Mutational analysis of a nanobody designed against a diacetyl reductase

The target was diacetyl reductase ((R)-acetoin forming) from Lactobacillus gasseri, possibly a single domain of it.

Target sequence: MTKLAIVTGAGQGIGKGIAERLVKDGYAIAVADINSETATEVANKLRNKGYQAKAYYVDVGENKIVNVIYSAYVFS

Starting nanobody, numbered sequentially: EVKLVESGGGLVQPGGSLRLSCAASGSTSSLFVVGWYRQTPGKQRDLVADILGETGKRYGDSVKGRFTISRDNTKNTVYLQMNSLKPEDTAVYYCYGETINFREYWGQGTQVTVSS

Modelled complex:
Amino acid sequence: MTKLAIVTGAGQGIGKGIAERLVKDGYAIAVADINSETATEVANKLRNKGYQAKAYYVDVGENKIVNVIYSAYVFS
Amino acid sequence: EVKLVESGGGLVQPGGSLRLSCAASGSTSSLFVVGWYRQTPGKQRDLVADILGETGKRYGDSVKGRFTISRDNTKNTVYLQMNSLKPEDTAVYYCYGETINFREYWGQGTQVTVSS
Repeated sequence: MTKLAIVTGAGQGIGKGIAERLVKDGYAIAVADINSETATEVANKLRNKGYQAKAYYVDVGENKIVNVIYSAYVFS
Repeated sequence: EVKLVESGGGLVQPGGSLRLSCAASGSTSSLFVVGWYRQTPGKQRDLVADILGETGKRYGDSVKGRFTISRDNTKNTVYLQMNSLKPEDTAVYYCYGETINFREYWGQGTQVTVSS
């Protein structure tokens, strides 16, 4: 069973730290940032460590670091 | 498994409006990305708009200010409100979805034609 967290501002600072903590707790991470380069770098580093992560870019600023947590059976 | 079915396409005059709908069925509770792409013959599919989660919206530069994406999770439906349509908006519009295992799903497409 996989859970996914969407973490905004995850290319830097507190958001990056939260994303790094959540992957250790078993979450897949949607690394969301207005800066596409930093989001991609963070997602790539997490994947290189064997975690599930993918970068997503947003146009409109988001003021919450963790927006939505999804859970489902991924390999049913 | 997720199935996406588009509707609402058609012929419209320049300056007109259309609203596209995408009905999602199947294992829809894990759809964390939903959106719309469009394609003209011989070109790659281009982003029109998507929603990440509930609030993270993104629009293609050519449609900003004219198109609005929205999502109704109680109906498992994604909408694209298209205003101030131009001939260059003519394309096949595809609904797009992504589930939490990063699996991508596409609809069959609906034709939008903007012509006088």

All structures and binding outcomes reported here were computed, and none was measured.

Binding was evaluated for F32Y with V33D, in the binder's CDR1, and the pair was predicted to hurt it greatly. Phe32 had rested against target Leu4, Ile6, Ala30, Tyr56 and Tyr70, and Val33 against Tyr56. The mutant could not be placed reliably. Adding a hydroxyl and a charge to this largely nonpolar patch may have been costly, and the starting design remained the running best.

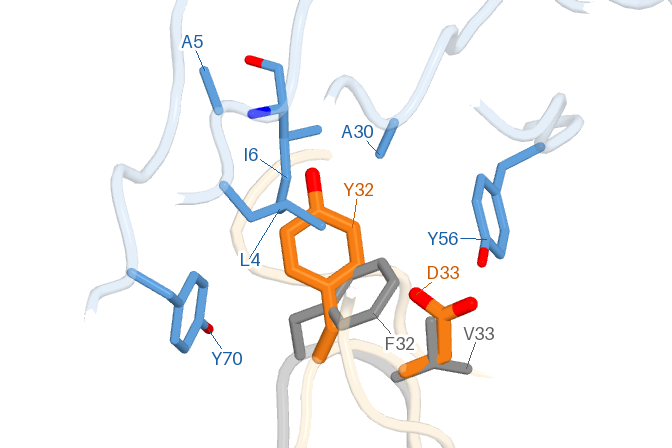
F32Y and V33D on the earlier pose near target Leu4, Ile6 and Tyr56, with old side chains gray, new ones orange and target residues blue. Throughout, dashed lines are the polar contacts of just the one model drawn; the text follows the consensus of the predictions, so the two can differ.

The mutant combining S30G, L31F, L52Y and F102R was predicted to be a severely impaired binder. Phe102, in CDR3, had covered target Leu4, Ala28, Gln52, Ala53, Lys54 and Tyr56, while Leu52, in CDR2, had met Ile6 and Tyr56. No dependable complex emerged. Arginine may have been ill suited to a nonpolar site beside a lysine, though any of the four mutations could have contributed.

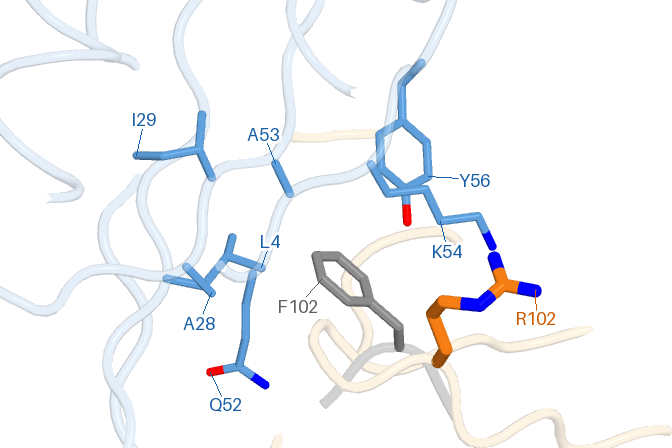
F102R on the earlier pose, near target Ala28, Lys54 and Tyr56.

L31D, L52K, G53S and E54R were evaluated together, and the computed call was strongly unfavorable. The binding mode became uncertain. Of the original residues, only Leu52 had made substantial contact, so placing a charge against target Ile6 and Tyr56 was one plausible cause.

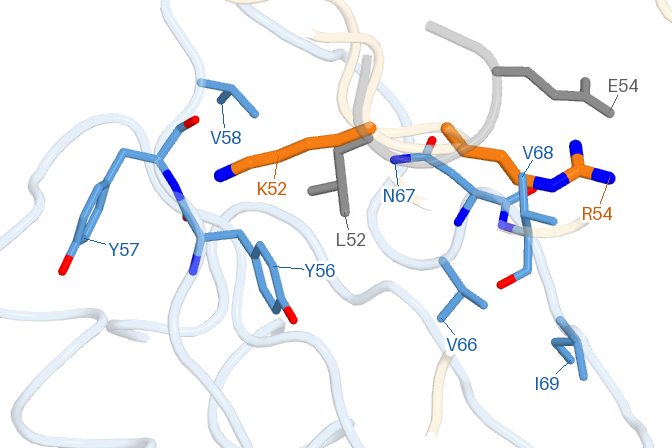
L52K and E54R on the earlier pose, near target Tyr56, Val58 and Val68.

On prediction, F32K with G53D would make binding much weaker. Binder Gly53 had lain at the edge of target Ile6 and Tyr70, both also contacted by Phe32. The model found no convincing arrangement, perhaps because two charges would have faced the same hydrophobic surface.

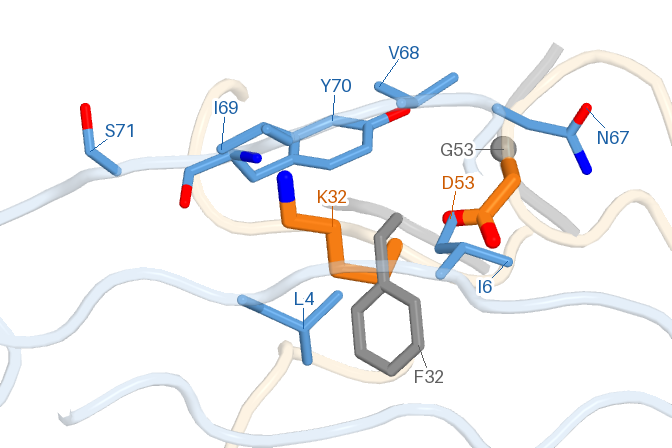
F32K and G53D on the earlier pose, near target Leu4, Ile6 and Tyr70.

Relative to the running best, the L52A and G53Q mutant was expected to bind far worse. Its placement was unresolved. Alanine would have less reach than leucine toward target Ile6 and Tyr56, while glutamine would add bulk where glycine had needed no room.

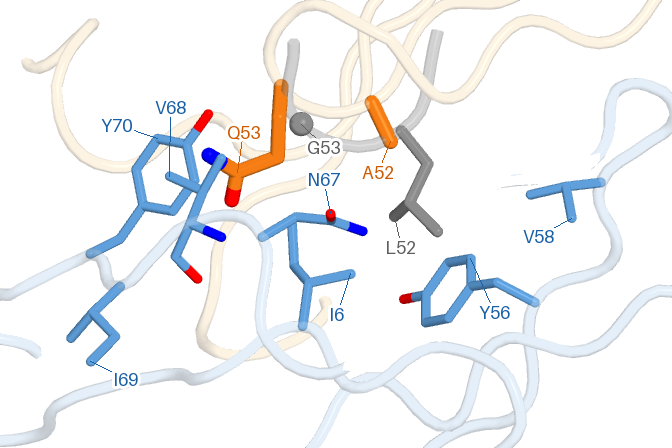
L52A and G53Q on the earlier pose, near target Ile6, Tyr56 and Tyr70.

Our calculations indicated that F32Y with G53R strongly disfavored complex formation. Again, no trustworthy structure resulted. Both mutations put larger, more polar groups near target Ile6 and Tyr70, and their effects could not be separated. The starting design was still the running best.

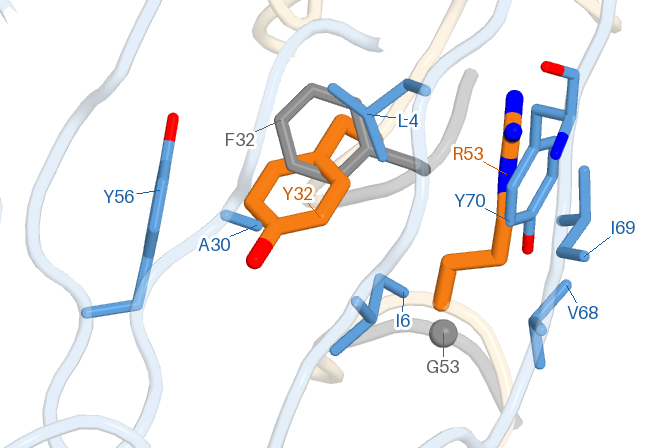
F32Y and G53R on the earlier pose, near target Ile6, Val68 and Tyr70.

Binding was evaluated for E54R with G56I, both in CDR2, and the pair was predicted to help. Glu54 had only grazed target Val68, and Gly56 target Val58. Arg54 now lay against Ala72, and Ile56 against Val58 and Ile69, plausibly burying more nonpolar surface. The binder also shifted: its Leu31 gained a backbone hydrogen bond with target Val74 and, along with Ala24, contact with Phe75. Binder Phe32 lost target Ile6, Val33 lost its packing with Tyr56, and Thr55 lost a hydrogen bond to Glu62. This mutant became the running best.

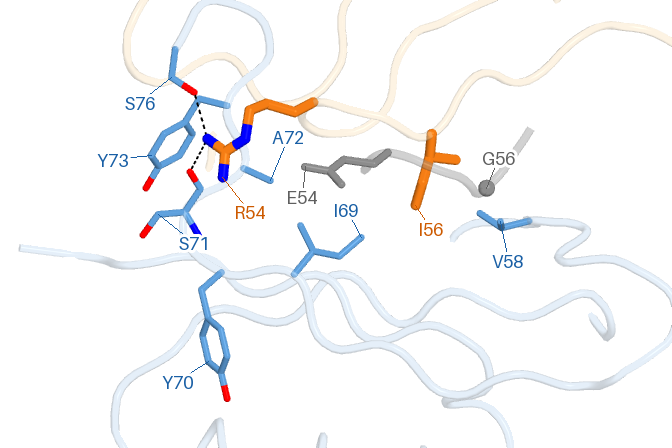
G56I and E54R with target Val58, Ile69 and Ala72.

The V34I and I100V mutant was predicted to be an equivalent binder. Ile34, in CDR1, kept the contacts of valine with target Val74 and Phe75, and Val100, in CDR3, kept those of isoleucine with Thr2, Leu4 and Tyr73. Binder Ala24 lost contact with target Phe75. These conservative exchanges appeared to be tolerated but were not carried forward.

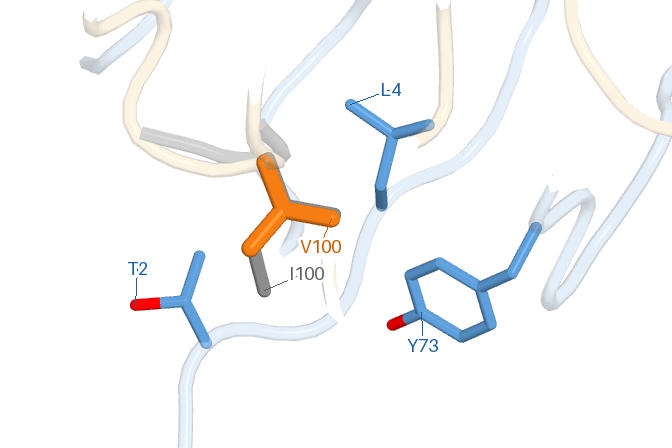
I100V with target Thr2, Leu4 and Tyr73.

L31M and E98L were assessed together, and the modelled effect was strongly unfavorable. Glu98, in CDR3, had formed a salt bridge with target Lys54 and a hydrogen bond to Tyr56, neither of which a leucine side chain can make. That loss may explain why no reliable complex was obtained, although the binder residue lying against target Phe75 had changed too.

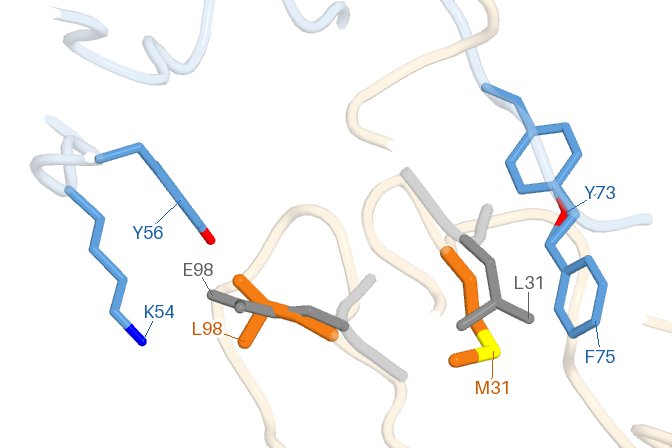
E98L and L31M with target Lys54, Tyr56 and Phe75.

According to the prediction, L31I, V33L, V34I and N101P together would make binding stronger. Ile31 kept the backbone hydrogen bond to target Val74 and the contact with Phe75, and added packing against Val74. Leu33 and Pro101 settled against target Tyr56 and Gln52, respectively, which their predecessors had only brushed, while Ile34 stayed on Val74 and Phe75. Binder Phe32 gained target Tyr73 and Phe102 gained Ile29, whereas Ala24, Glu98 and Ile100 lost packing with Phe75, Lys54 and Tyr73, respectively. A closer hydrophobic fit across CDR1 was a reasonable explanation, and all four mutations entered the running best.

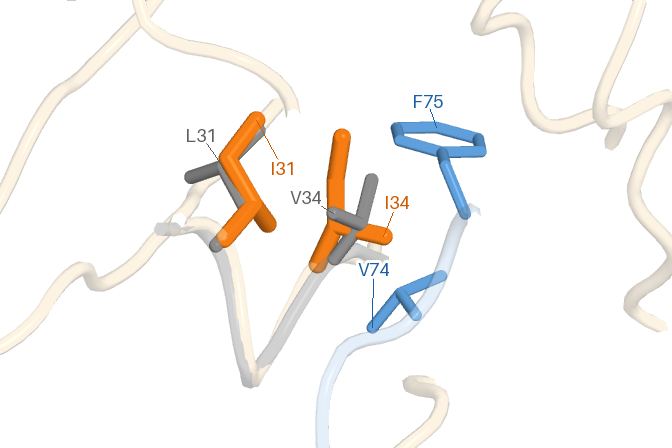
L31I and V34I with target Val74 and Phe75.

Against that running best, the mutant carrying S30E, I31V, I51G and E98Y was predicted to bind far worse. Tyr98 touched target Lys54 but lacked the salt bridge and the hydrogen bond to Tyr56. Gly51 gave up most of the contact with target Val74, and binder Phe32 lost Tyr56 and Tyr73. Positions 30 and 31 kept their contacts. A new hydrogen bond from binder Asp50 to target Tyr56 apparently did not compensate.

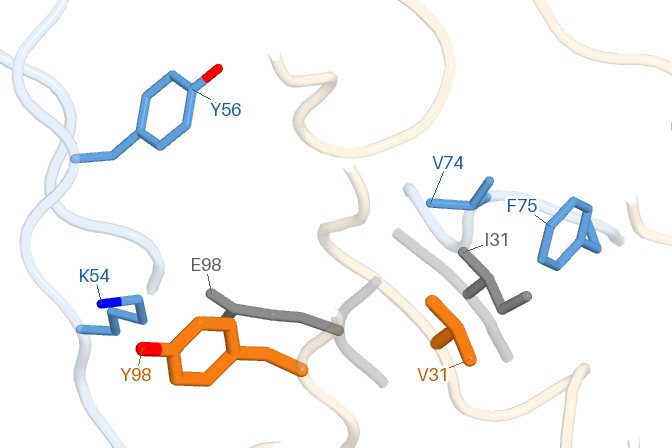
I31V and E98Y with target Lys54, Tyr56, Val74 and Phe75.

The calculations indicated that L33F with F102Y heavily disfavored the complex. Phe33 still met target Tyr56. Tyr102, however, retained only Lys54, to which it formed a hydrogen bond, and no longer covered Ala28, Ile29, Gln52, Ala53 or Tyr56. Binder Ile100 also moved from target Leu4 to Ala28 and Tyr73. The hydroxyl may have drawn the ring out of its site, though the bulkier residue 33 could have played a part.

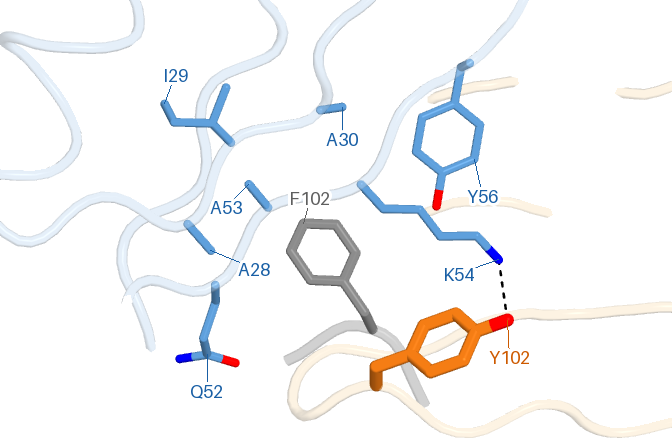
F102Y with target Ala28, Gln52, Lys54 and Tyr56.

Binding was evaluated for R54Y with Y96N, which were predicted to hurt it. In the running best, Arg54 hydrogen bonded to the backbone and side chain of target Ser76, whereas Tyr54 simply leaned on Ala72. Asn96 lost the faint contact of Tyr96 with target Lys54, and the salt bridge from binder Glu104 to that lysine disappeared. The loss of polar links at two sites may have accounted for the decline.

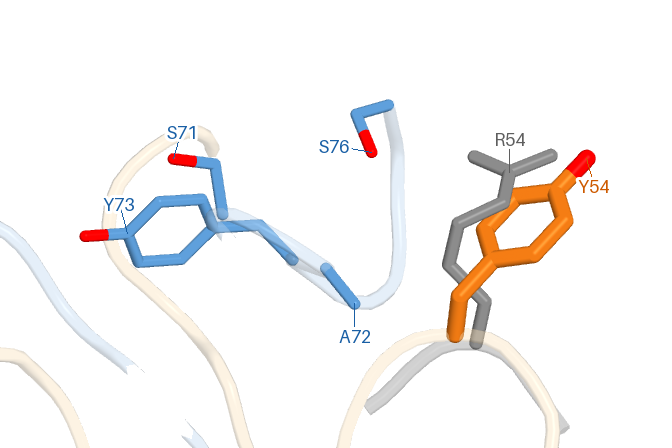
R54Y with target Ala72 and Ser76.

The mutant with S29A, I34M, G53R and E98Q was computed to be a greatly impaired binder. It adopted a different pose, in which Ala29 and Met34 had no stable target contact and Arg53 lay against target Val66. Gln98 bonded to the backbone of target Leu4 and Ile6 instead of engaging Lys54 and Tyr56. Removing the charge at 98 or crowding position 53 could each have displaced the binder.

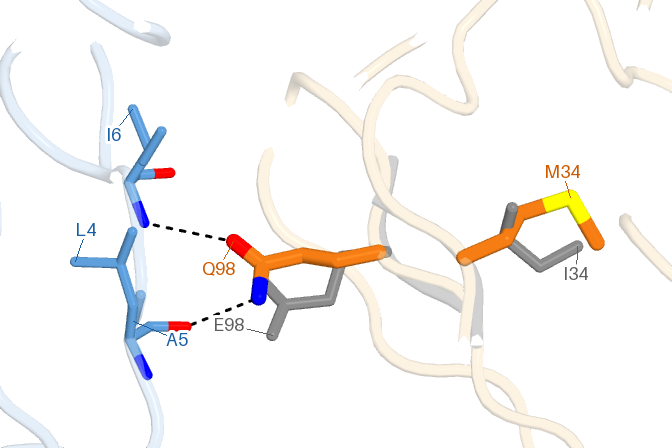
E98Q and I34M, with the old binder laid onto the new pose, near target Leu4, Ala5 and Ile6.

F32I and F102I were evaluated as a pair, and the predicted call was strongly unfavorable. Ile32 kept target Leu4 but lost Tyr56 and Tyr73, and Ile102 kept only Lys54 from the broad patch under Phe102. Binder Ile100 exchanged target Leu4 for Tyr73. Hydrophobicity alone seemed insufficient, since neither isoleucine preserved the contact with target Tyr56.

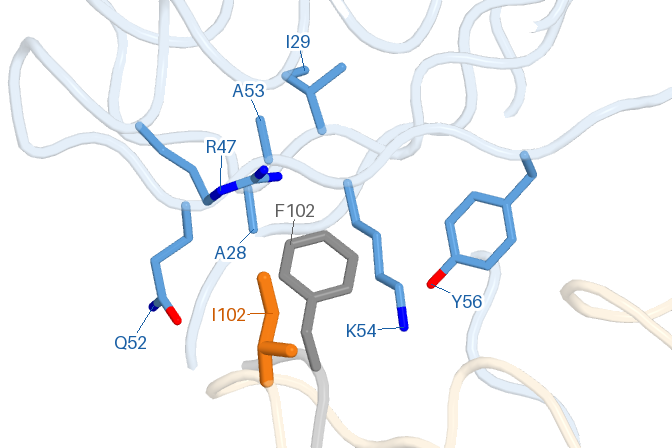
F102I with target Ala28, Gln52, Lys54 and Tyr56.

As modelled, L33I, I34L, G53A and I100F would make binding weaker. Ile33 stayed on target Tyr56, Ala53 reached Ile69, and Phe100 added Lys3, Ala28 and Tyr73 to Thr2 and Leu4. However, Leu34 lost target Val74, framework Val78 lost Phe75, and binder Phe102 lost Ala28 and Ile29. The larger residue at 100 may have competed with Phe102 for target Ala28, gaining contacts at its neighbor's expense.

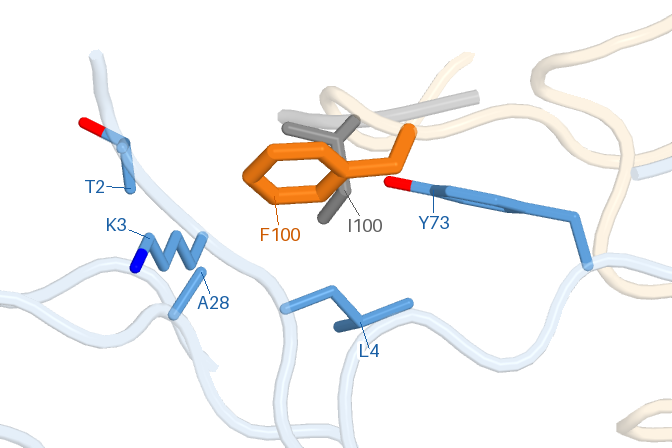
I100F with target Thr2, Lys3, Leu4, Ala28 and Tyr73.

Relative to the running best, the F32N and I100V mutant was predicted to bind better. Asn32 kept contact with target Leu4 and replaced the packing of phenylalanine against Tyr56 with a hydrogen bond. Val100 held target Thr2 and Leu4 and picked up Tyr73, which residue 32 had released, while binder Phe102 lost Ile29. I100V had been part of a neutral pair earlier, which hinted at the new hydrogen bond as the source of the gain without establishing it. A compact amide may have fitted where tyrosine, lysine and isoleucine had not, although the first two were tried before the binder shifted. Both mutations were carried forward.

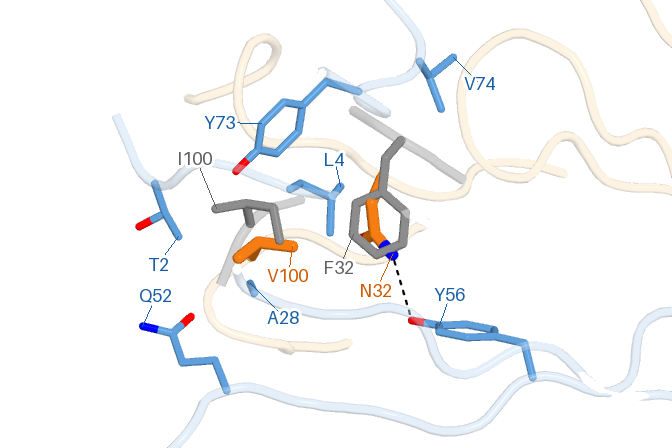
F32N and I100V with target Thr2, Leu4, Tyr56 and Tyr73.

Our calculations indicated that S30T, I51S, L52S and I56M strongly disfavored association, and the mutant could not be positioned with confidence. Binder Leu52 and Ile56 had together covered target Ile6, Tyr56, Val58 and Ile69, while Ser30 and Ile51 made only marginal contact. A small polar serine and a flexible methionine may have failed to fill this hydrophobic patch.

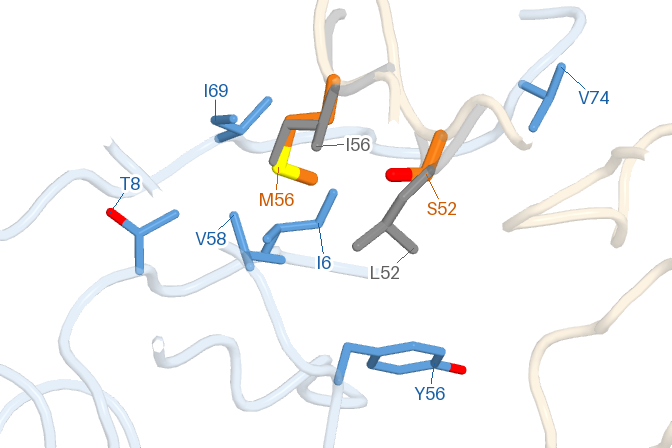
I56M and L52S on the earlier pose, near target Ile6, Tyr56, Val58 and Ile69.

Binding was evaluated for I31V with E98D, which were predicted to hurt it greatly. No credible binding mode was found. Valine at 31 had preserved the contacts with target Val74 and Phe75 in an earlier mutant, so suspicion fell on Asp98. It retained the charge but, being one methylene shorter, may not have reached both target Lys54 and Tyr56.

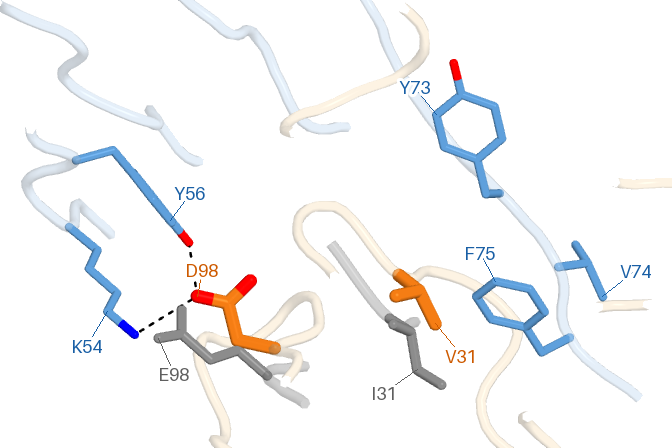
E98D and I31V with target Lys54, Tyr56, Val74 and Phe75.

The best design overall carried L31I, F32N, V33L, V34I, E54R, G56I, I100V and N101P. It was predicted to bind far better than the starting nanobody, and its interface was modelled with confidence.

Final sequence: EVKLVESGGGLVQPGGSLRLSCAASGSTSSINLIGWYRQTPGKQRDLVADILGRTIKRYGDSVKGRFTISRDNTKNTVYLQMNSLKPEDTAVYYCYGETVPFREYWGQGTQVTVSS

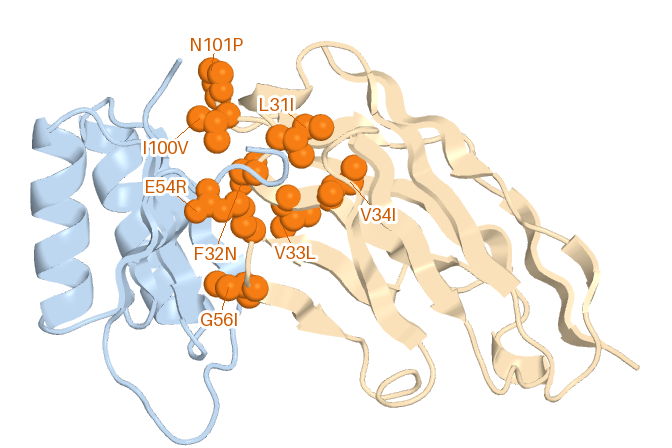
The whole final complex, with the target pale blue, the binder pale orange and side chains that differ from the start as orange spheres.

The predictions favored a binder that surrounded target Lys54 and Tyr56 with both polar and nonpolar partners. Binder Glu98 linked to both, Glu104 added a salt bridge to Lys54, Asn32 hydrogen bonded to Tyr56, Leu33 lay against its ring, and Phe102 spread from these two residues to Ala28, Gln52 and Ala53. Elsewhere, branched aliphatic side chains were preferred: Ile31 and Ile34 on target Val74 and Phe75, Leu52 and Ile56 over Ile6, Tyr56, Val58 and Ile69, and Val100 on Thr2, Leu4 and Tyr73. Binder Arg54 supplied hydrogen bonds to target Ser71 and Ser76. The framework also took part, with Arg71 bonding to the backbone of target Val74, and Asn73, Asn76 and Val78 lying against Phe75.

The predictions argued against replacing binder Glu98 or Phe102, even conservatively, against replacing Leu52, against adding any side chain at Gly53, and against charges at positions 31 to 33. Every mutant containing such a change was predicted to bind worse, but each carried other mutations, so these preferences remained inferences.